The target is the Clp protease ClpB from Cytophagales.

Target sequence: MKKTLFLLFFFAPLLVFSQAKLEKLMEERQALHQQWQNSESKKSGIFGNRTKKDMVETNNWMERIINKDNQIMDELKMLSEIEKTEITYEKNDYKFISRKQEREIATLKRALQEKEQNIEERKSNNRTYEWTSFIFFLSTVGLGYMYWKKVIKKPKISINSRL

Starting binder sequence: SHETIKILEFQISIVEAQIRAAKEAGGPNEKEVLTVLIVTLIFLPTMAIKEMMKELEELKDHHN

Here is the predicted structure of the unmutated complex.
Amino acid sequence: MKKTLFLLFFFAPLLVFSQAKLEKLMEERQALHQQWQNSESKKSGIFGNRTKKDMVETNNWMERIINKDNQIMDELKMLSEIEKTEITYEKNDYKFISRKQEREIATLKRALQEKEQNIEERKSNNRTYEWTSFIFFLSTVGLGYMYWKKVIKKPKISINSRL
Amino acid sequence: SHETIKILEFQISIVEAQIRAAKEAGGPNEKEVLTVLIVTLIFLPTMAIKEMMKELEELKDHHN
């Protein structure tokens, strides 16, 4: 664990350097585009026309832009590969955690099924008593209601608590 | 997208091969042909860089 933290600490500055390198490359690209535009507006001919030398110079600036663009594309590919690797690593960790959770859920389901089986066995034994108790309870309430109606008229139970 | 970037990279490689072939052939219109091909090669990498930056931002958003 501590060695892993040291590796991350050393690796993190490299990622920051990679981002700064991309920004520097983009600034250099913009500067090259400006030079390309300057060279394209150059007209060195006697009649204000563009010479072959002017065209060659413009093409040389264009080739420098192409080389810079290749550097930028290489840097972007590297940054994207780093991000894809982190996503893959996190996906594999999630997949491992998900499998562990699935095994835990399966274990809990088996334990619940065993508990339900025990409850089902006791329910089967007590089902007769449940119906008997329910019928007895209804009978008791019914009789109590008849006695209440004949003998005891009862005062209202008022909950005077607004509290 | 990743597929768009691959198509653009393929098109860039084709144009680079055409530039090499034009330099080797050395015909009378070599400079004019090279100029057209080089201008094409500026636009294709510009589009590819834009798509790569979009993909990188999408990867960062998905990660975060």
């Amino acid at each position: 664990m501590k060695k892993t933290l040291f590796l991350l600490f050393f690796f993190a500055p490299l990622l920051v350097f990679s981002q700064a390198k991309l920004e520097k490359l983009m600034e250099e690209r913009q500067a090259l585009h400006q030079q390309w535009q300057n060279s394209e507006s150059k007209k060195s001919g006697i009649f204000g026309n563009r010479t072959k030398k002017d065209m060659v110079e413009t093409n040389n600036w264009m080739e420098r832009i192409i080389n810079k663009d290749n550097q930028i594309m290489d840097e972007l590919k590297m940054l994207s590969e780093i991000e894809k690797t982190e996503i893959t690593y996190e996906k594999n960790d999630y997949k491992f955690i998900s499998r562990k959770q699935e095994r835990e859920i399966a274990t809990l389901k088996r334990a619940l099924q065993e508990k339900e089986q025990n409850i089902e066995e006791r329910k089967s034994n007590n089902r007769t008593y449940e119906w008997t108790s329910f019928i007895f309870f209804l009978s008791t309430v019914g009789l109590g209601y008849m006695y209440w109606k004949k003998v005891i008229k009862k005062p209202k139970i008022s909950i005077n608590s607004r509290l | 997208s990743h597929e768009t970037i691959k198509i653009l990279e393929f098109q860039i490689s084709i144009v680079e091969a055409q530039i090499r072939a034009a330099k080797e052939a050395g015909g009378p219109n070599e400079k004019e042909v090279l100029t057209v091909l080089i201008v094409t090669l500026i636009f294709l990498p510009t589009m590819a860089i834009k798509e790569m930056m979009k993909e990188l931002e999408e990867l960062k958003d998905h990660h975060n």

All structures and binding effects here are computed rather than measured, so they may be mistaken.

## Binder positions 52 and 53

The binder's Met52 rests against the target's Met73, Leu76 and Lys77, and its Met53 against Leu76. Is a design with phenylalanine in place of both methionines worse at binding than the start? Yes, it is predicted to be far worse, and both methionines stay. No reliable bound arrangement emerges. Rigid rings may not fit where flexible chains do, though either substitution could be responsible.

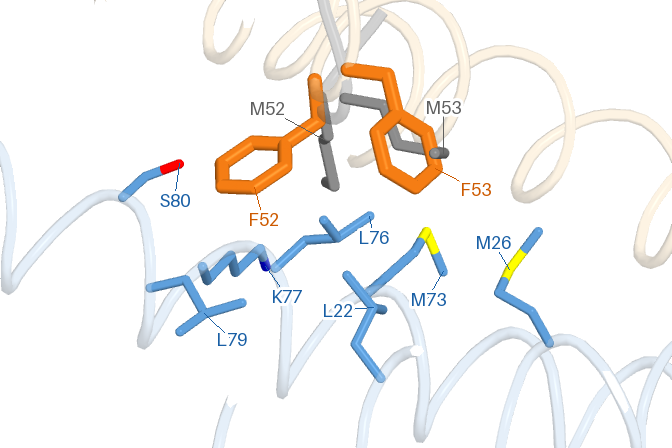
Phenylalanine (orange) in place of Met52 and Met53 (gray), overlaid on the earlier pose, with target residues including Met73, Leu76 and Lys77 in blue. The close-ups each come from a single predicted structure, whose polar contacts are dashed; the discussion ignores those that don't recur across predictions.

## Binder position 45

Pro45, in the binder's second helix, touches the target's Asp69. Does glutamine in place of Pro45 compromise binding relative to the start? No, it brings a large predicted improvement and is carried forward.

Gln45 lies against the target's Ile66, Asp69 and Met73 and hydrogen-bonds to Asn70. Proline lacks the backbone hydrogen that helps hold a helix together, so removing it from mid-helix may matter more than any particular new contact.

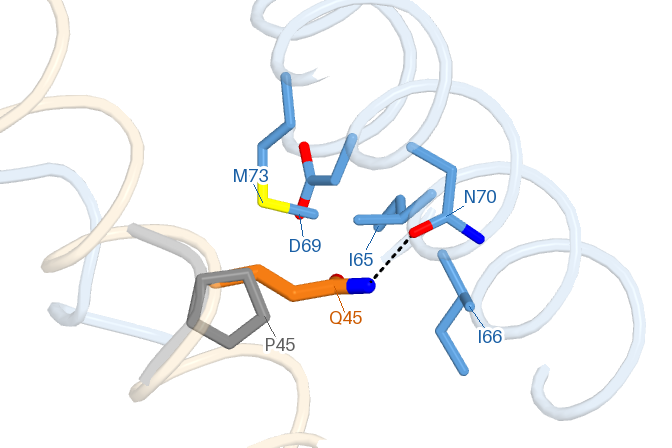
Glutamine in place of Pro45, with the target's Ile66, Asp69, Asn70 and Met73.

## Binder position 63

His63 sits against the target's Glu86. Should arginine in place of His63 be avoided? Not necessarily; it is predicted to be neutral. Arginine forms salt bridges with the target's Glu83 and Glu86, but exposed charge pairs may gain little over contact with water. A tie leaves the best design so far unchanged, so histidine stays.

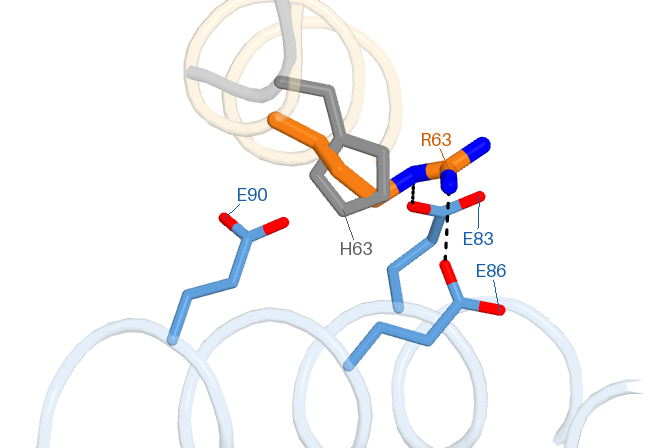
Arginine in place of His63, with the target's Glu83, Glu86 and Glu90.

## Binder positions 56 and 63

Leu56 touches the target's Leu79, and His63 its Glu86. How is the thermodynamic favourability of binding affected by valine in place of Leu56 and tyrosine in place of His63? It is predicted to go down, and neither is kept.

Both positions retain their partners, and valine adds the target's Ser80. However, the binder shifts, losing contacts from its Ile49 to the target's Met26 and Met73, and from its Met53 to Met26. That lost hydrophobic packing may explain the drop.

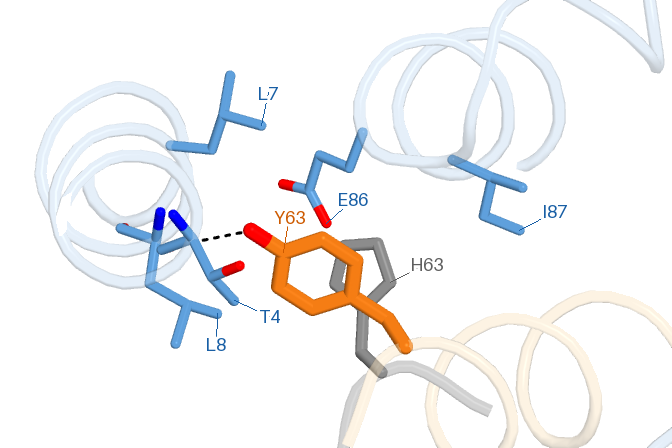
Tyrosine in place of His63, with target residues including Glu86 and Ile87.

## Binder positions 38 and 41

Ile38 leans on the target's Met62, and Leu41 on its Ile66. Is a design with asparagine in place of Ile38 and valine in place of Leu41 worse at binding than the best design so far? No, it is predicted to be better, and both are carried forward.

Asn38 spans the target's Met62 and Ile66, while Val41 still meets Ile66. Elsewhere, the binder's Lys23 pairs with the target's Glu63, and the binder's Lys31 reaches the target's Val56 and Asn59. Smaller side chains may let this end settle closer, but neither earns the credit alone.

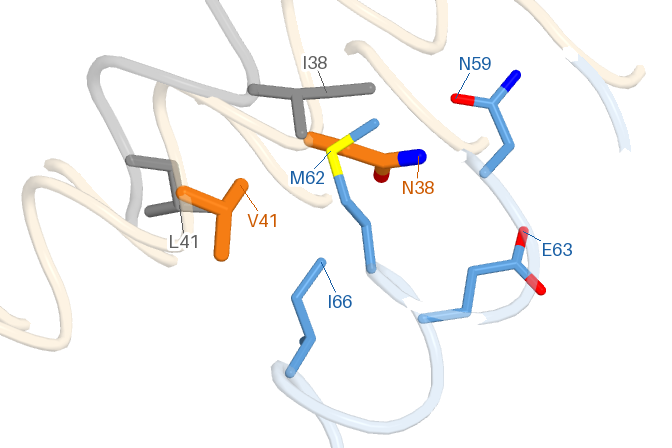
Asparagine in place of Ile38 and valine in place of Leu41, with the target's Met62 and Ile66.

## Binder positions 45 and 63

Gln45 hydrogen-bonds to the target's Asn70 and Ile66 backbone, and His63 to its Glu90. Does asparagine in place of both compromise binding? No, in the prediction it matches the best design so far. The binder shifts, with Asn45 bonding to the target's Asp69, and Asn63 to its Glu83 and Glu86. One set of hydrogen bonds seems to replace another.

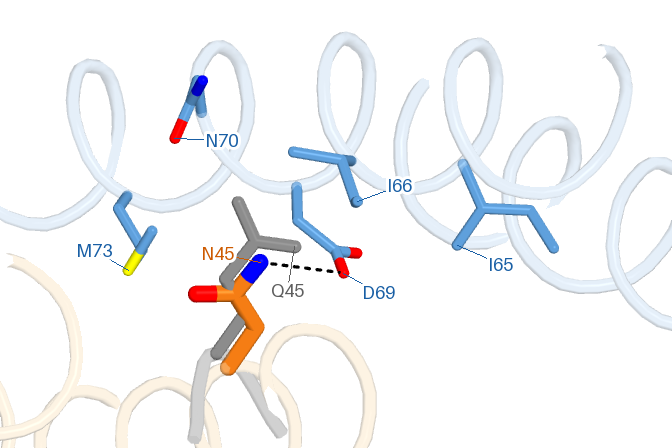
Asparagine in place of Gln45, with the target's Asp69, Asn70 and Met73.

## Binder positions 9 and 32

Glu9 forms a salt bridge with the target's Lys77, and Glu32 touches its Met55. Should aspartate in place of both be avoided? Not necessarily; the computed effect is neutral. The binder moves, and Asp32 only grazes Met55, but Asp9 keeps the bridge, suggesting that a shorter acid suffices.

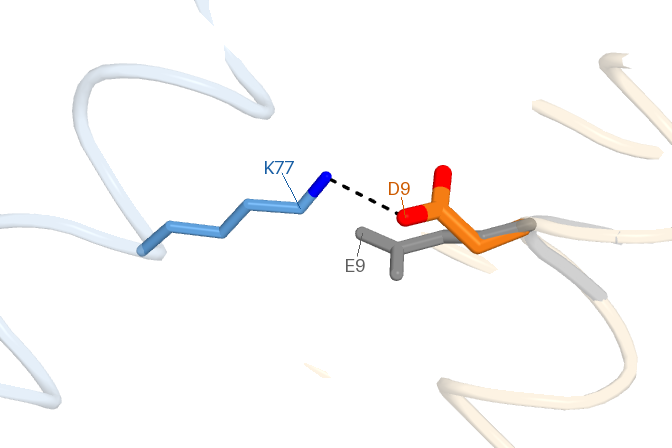
Aspartate in place of Glu9, with the target's Lys77.

## Binder positions 9 and 38

Glu9 pairs with the target's Lys77, while Asn38 contacts its Met62 and Ile66. How is the favourability of binding affected by aspartate in place of Glu9 and glutamine in place of Asn38? It is predicted to be essentially unaffected. Those contacts persist, and Gln38 adds a hydrogen bond to the target's Asn59 backbone, with no evident benefit.

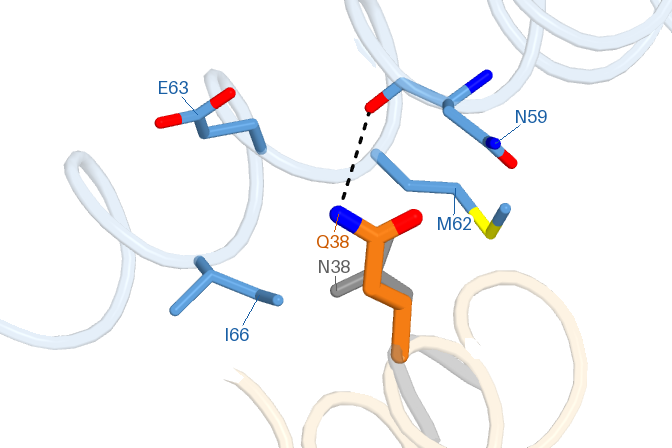
Glutamine in place of Asn38, with the target's Asn59, Met62 and Ile66.

## Binder positions 53 and 55

Met53 touches the target's Leu76, and Glu55 pairs with its Lys84. Is a design with arginine in place of Met53 and alanine in place of Glu55 worse at binding than the best design so far? No, their predicted binding is comparable. Arginine still meets Leu76, probably through its hydrocarbon stem. Alanine gives up the salt bridge, which appears dispensable here.

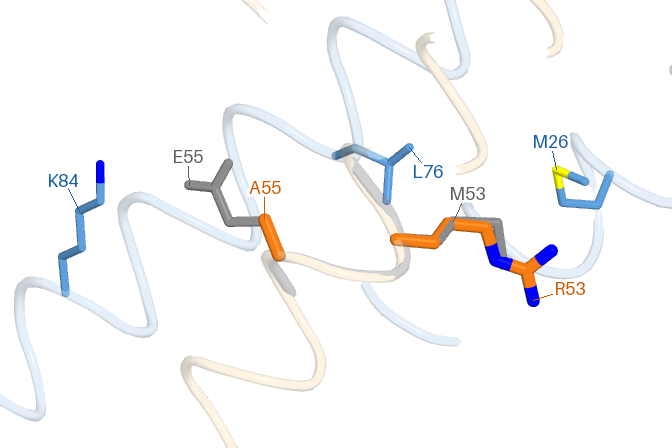
Arginine in place of Met53 and alanine in place of Glu55, with the target's Met26, Leu76 and Lys84.

## Binder positions 35 and 41

Thr35 hydrogen-bonds to the target's Asn59 and touches Met62, while Val41 meets the target's Ile66. Do tyrosine in place of Thr35 and leucine in place of Val41 compromise binding? No, modelled binding holds level. Tyrosine bonds instead to the target's Glu40 and lies along Met55, Thr58 and Met62. Leucine keeps the Ile66 contact, so valine may not be essential.

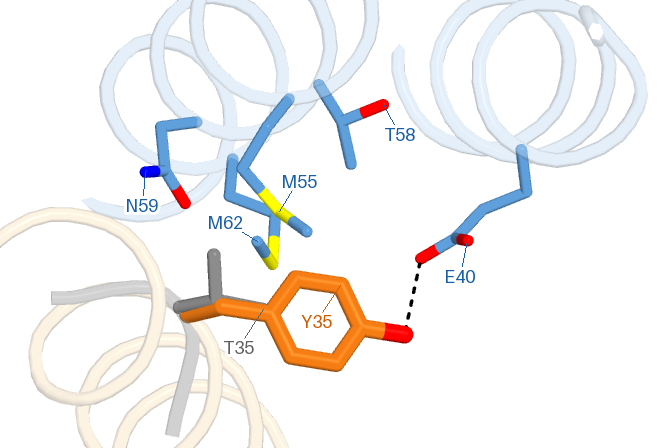
Tyrosine in place of Thr35, with the target's Glu40, Met55, Asn59 and Met62.

## Binder position 38

Asn38 rests on the target's Met62 and Ile66. Should leucine in place of Asn38 be avoided? Not necessarily; it is expected to be neutral. Leucine keeps both contacts and adds the target's Asn59 and Glu63. This mixed patch apparently accepts polar and hydrophobic partners alike.

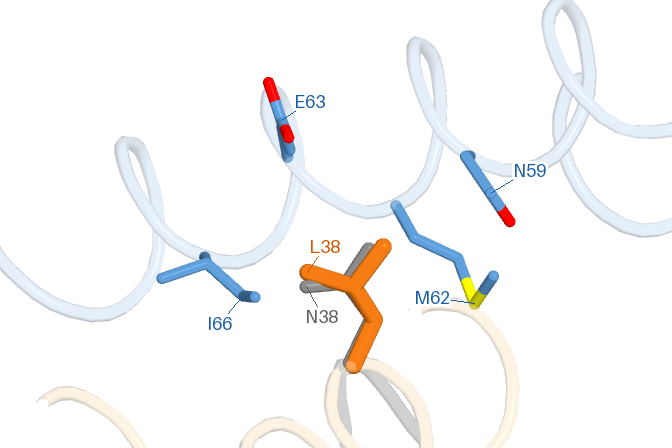
Leucine in place of Asn38, with the target's Asn59, Met62, Glu63 and Ile66.

## Binder positions 31 and 39

Lys31 touches the target's Val56 and bonds through its backbone to Asn59. Val39 sits against the target's Trp36 and Met62. How is the favourability of binding affected by proline in place of Lys31 and lysine in place of Val39? It is predicted to go up, and both are carried forward.

The old contacts remain, Pro31 adds the target's Met55, and Lys39 forms a salt bridge with its Glu40. The backbones of the binder's Pro28 and Thr35 gain hydrogen bonds to the target's Lys52 and Asn59, respectively. Proline may steady the start of the helix, while lysine offers both a hydrophobic stem and a complementary charge. Either or both could account for the gain.

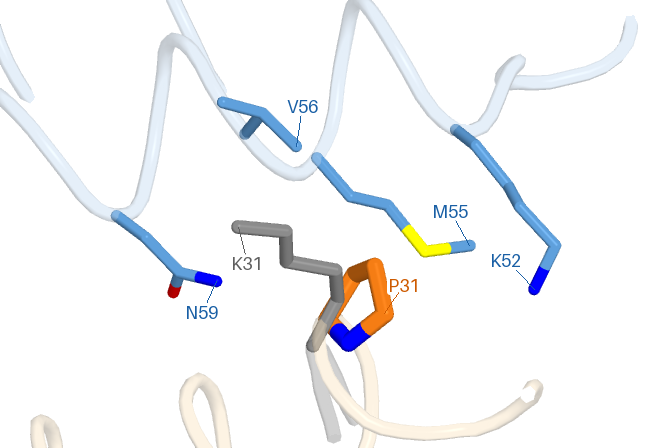
Proline in place of Lys31, with the target's Lys52, Met55, Val56 and Asn59.

## Binder position 11

Gln11, in the binder's first helix, has no lasting contact with the target. Is a design with methionine in place of Gln11 worse at binding than the best design so far? No, they are predicted to be comparable. Methionine finds no partner either, which likely explains the tie.

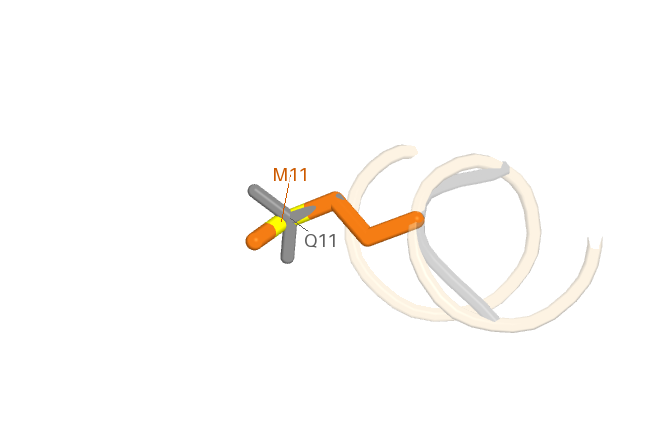
Methionine in place of Gln11, with no target residue close enough to show.

## Binder positions 3 and 23

Glu3 has no regular target partner, while Lys23 pairs with the target's Glu63. Do glutamine in place of Glu3 and alanine in place of Lys23 compromise binding? No, computed binding matches the best design so far. Neither new residue engages the target, suggesting that this salt bridge contributes little.

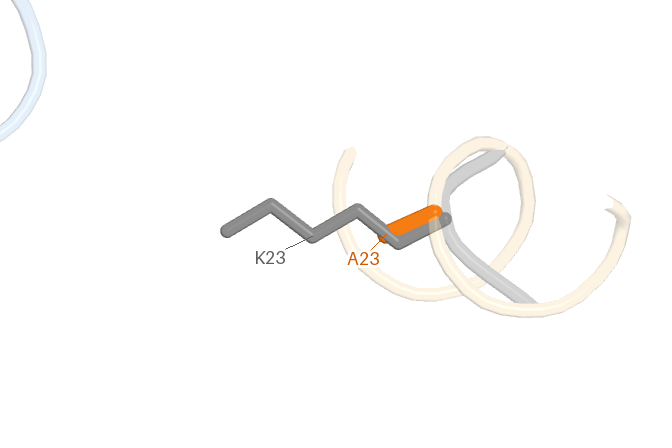
Alanine in place of Lys23, with no target residue near enough to draw.

## Binder positions 35 and 38

Thr35 contacts the target's Asn59 and Met62, and Asn38 its Met62 and Ile66. Should asparagine in place of Thr35 with phenylalanine in place of Asn38 be avoided? Not necessarily; the pair is predicted to be neutral. Asn35 still hydrogen-bonds to the target's Asn59, and the ring spreads onto Asn59 and Glu63. Losses elsewhere, including the bridge from the binder's Glu32 to the target's Lys52, may offset that packing.

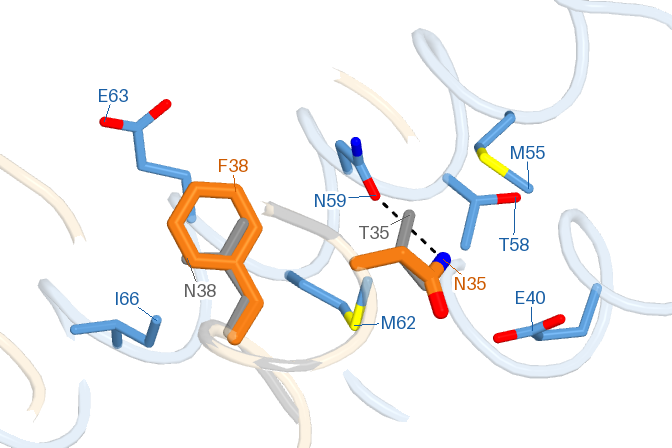
Asparagine in place of Thr35 and phenylalanine in place of Asn38, with the target's Met55, Asn59, Met62 and Ile66.

## Binder positions 38 and 45

Asn38 touches the target's Met62 and Ile66, and Gln45 hydrogen-bonds to its Ile66 backbone and Asn70. How is the favourability of binding affected by phenylalanine in place of Asn38 and methionine in place of Gln45? In the prediction, it hardly moves. The ring again covers a wider patch. Methionine loses the hydrogen bonds yet still lies against the target's Ile66, Asp69 and Met73, supporting the idea that the earlier gain comes largely from removing proline.

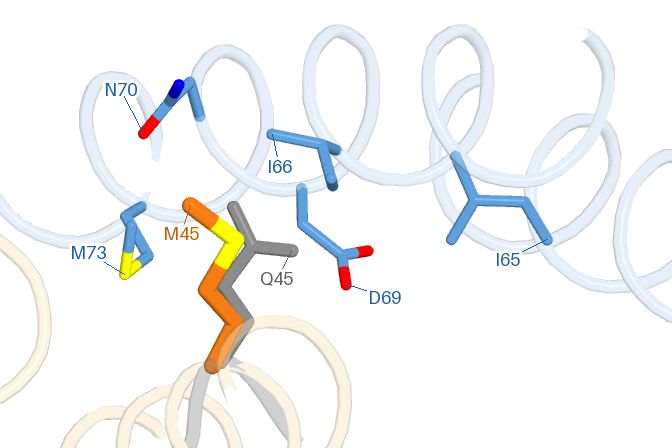
Methionine in place of Gln45, with the target's Ile66, Asp69, Asn70 and Met73.

## Binder positions 59 and 60

Leu59 nestles against the target's Ser80, Glu83 and Lys84, and the binder's Lys60 also touches Glu83. Is a design with isoleucine in place of Leu59 and arginine in place of Lys60 worse at binding than the best design so far? No, modelled binding is comparable. Isoleucine keeps the same partners, while arginine pairs with the target's Glu83 and hydrogen-bonds to Gln19. These conservative substitutions probably preserve the chemistry that matters.

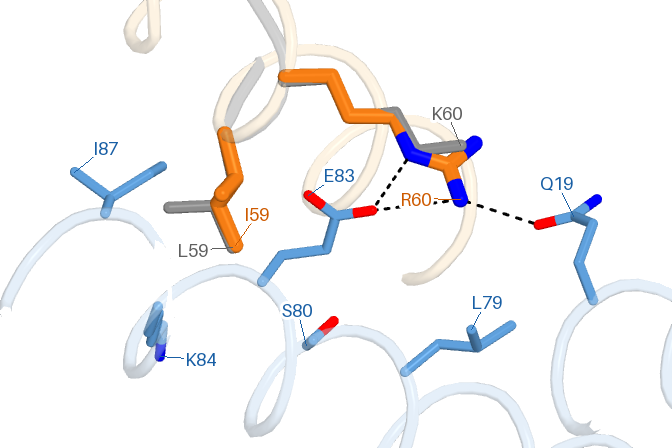
Isoleucine in place of Leu59 and arginine in place of Lys60, with the target's Gln19, Ser80, Glu83 and Lys84.

## Binder position 16

Glu16 only brushes the target's Ile66 and Asn70. Does arginine in place of Glu16 compromise binding? No, it is predicted to match the best design so far. Arginine scarcely reaches Asn70, so the position is probably too peripheral for charge reversal to count.

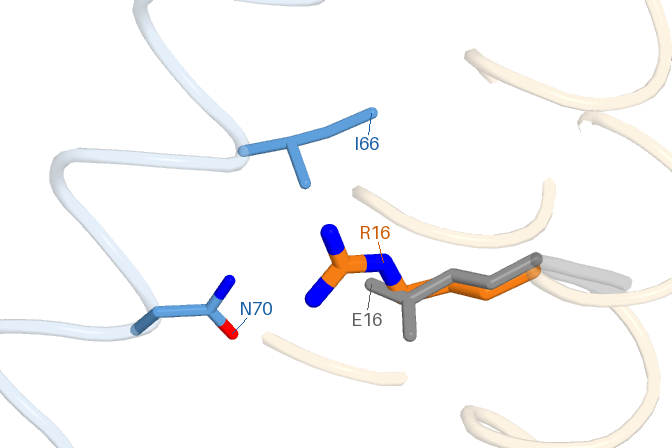
Arginine in place of Glu16, with the target's Ile66 and Asn70.

## Binder positions 45 and 48

Gln45 contacts the target's Ile66, Asp69, Asn70 and Met73, while Ala48 just grazes its Met73. Should methionine in place of Gln45 with glutamine in place of Ala48 be avoided? Not necessarily; the expected effect is neutral. Gln48 settles against the target's Met73, perhaps compensating as position 45 loses its hydrogen bonds and the binder's Glu9 and Glu32 lose their salt bridges.

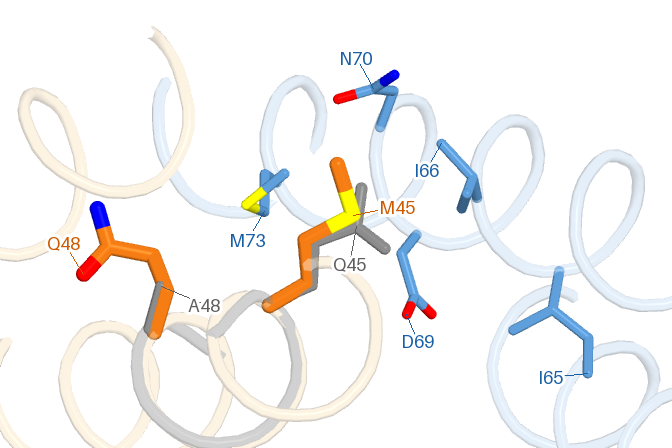
Methionine in place of Gln45 and glutamine in place of Ala48, with the target's Ile66, Asp69 and Met73.

## What the predictions favour

The best design overall carries Pro31, Asn38, Lys39, Val41 and Gln45. It is predicted to bind far better than the start, through a confidently modelled interface.

Its sequence: SHETIKILEFQISIVEAQIRAAKEAGGPNEPEVLTVLNKTVIFLQTMAIKEMMKELEELKDHHN

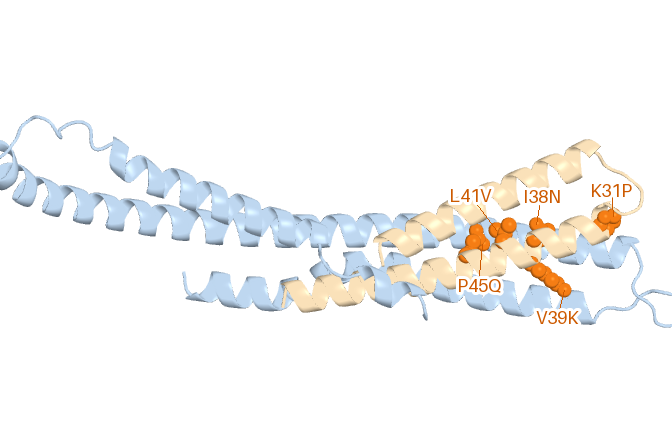
The whole final complex, with the target pale blue, the binder pale orange and side chains that differ from the start as orange spheres.

The predictions favour a long binder helix with no proline in its middle. Glutamine at position 45 gives the large gain, and asparagine or methionine does about as well in the combinations tried. The binder's Ile42, Ile49, Met52 and Leu56 form a hydrophobic stripe over the target's Trp36, Met62, Ile65, Ile66, Ile72, Met73, Leu76 and Leu79, although the two isoleucines are never varied.

Toward the start of that helix, the predictions favour two pairs in the binder: Asn38 with Val41, and Pro31 with Lys39, whose positive charge faces the target's Glu40. Position 38 nevertheless accepts varied side chains, and adding or removing peripheral salt bridges generally changes little. Besides proline at 45, the predictions argue against paired phenylalanines at 52 and 53, and against valine at 56 combined with tyrosine at 63. They favour keeping flexible side chains at 52 and 53 and leucine at 56.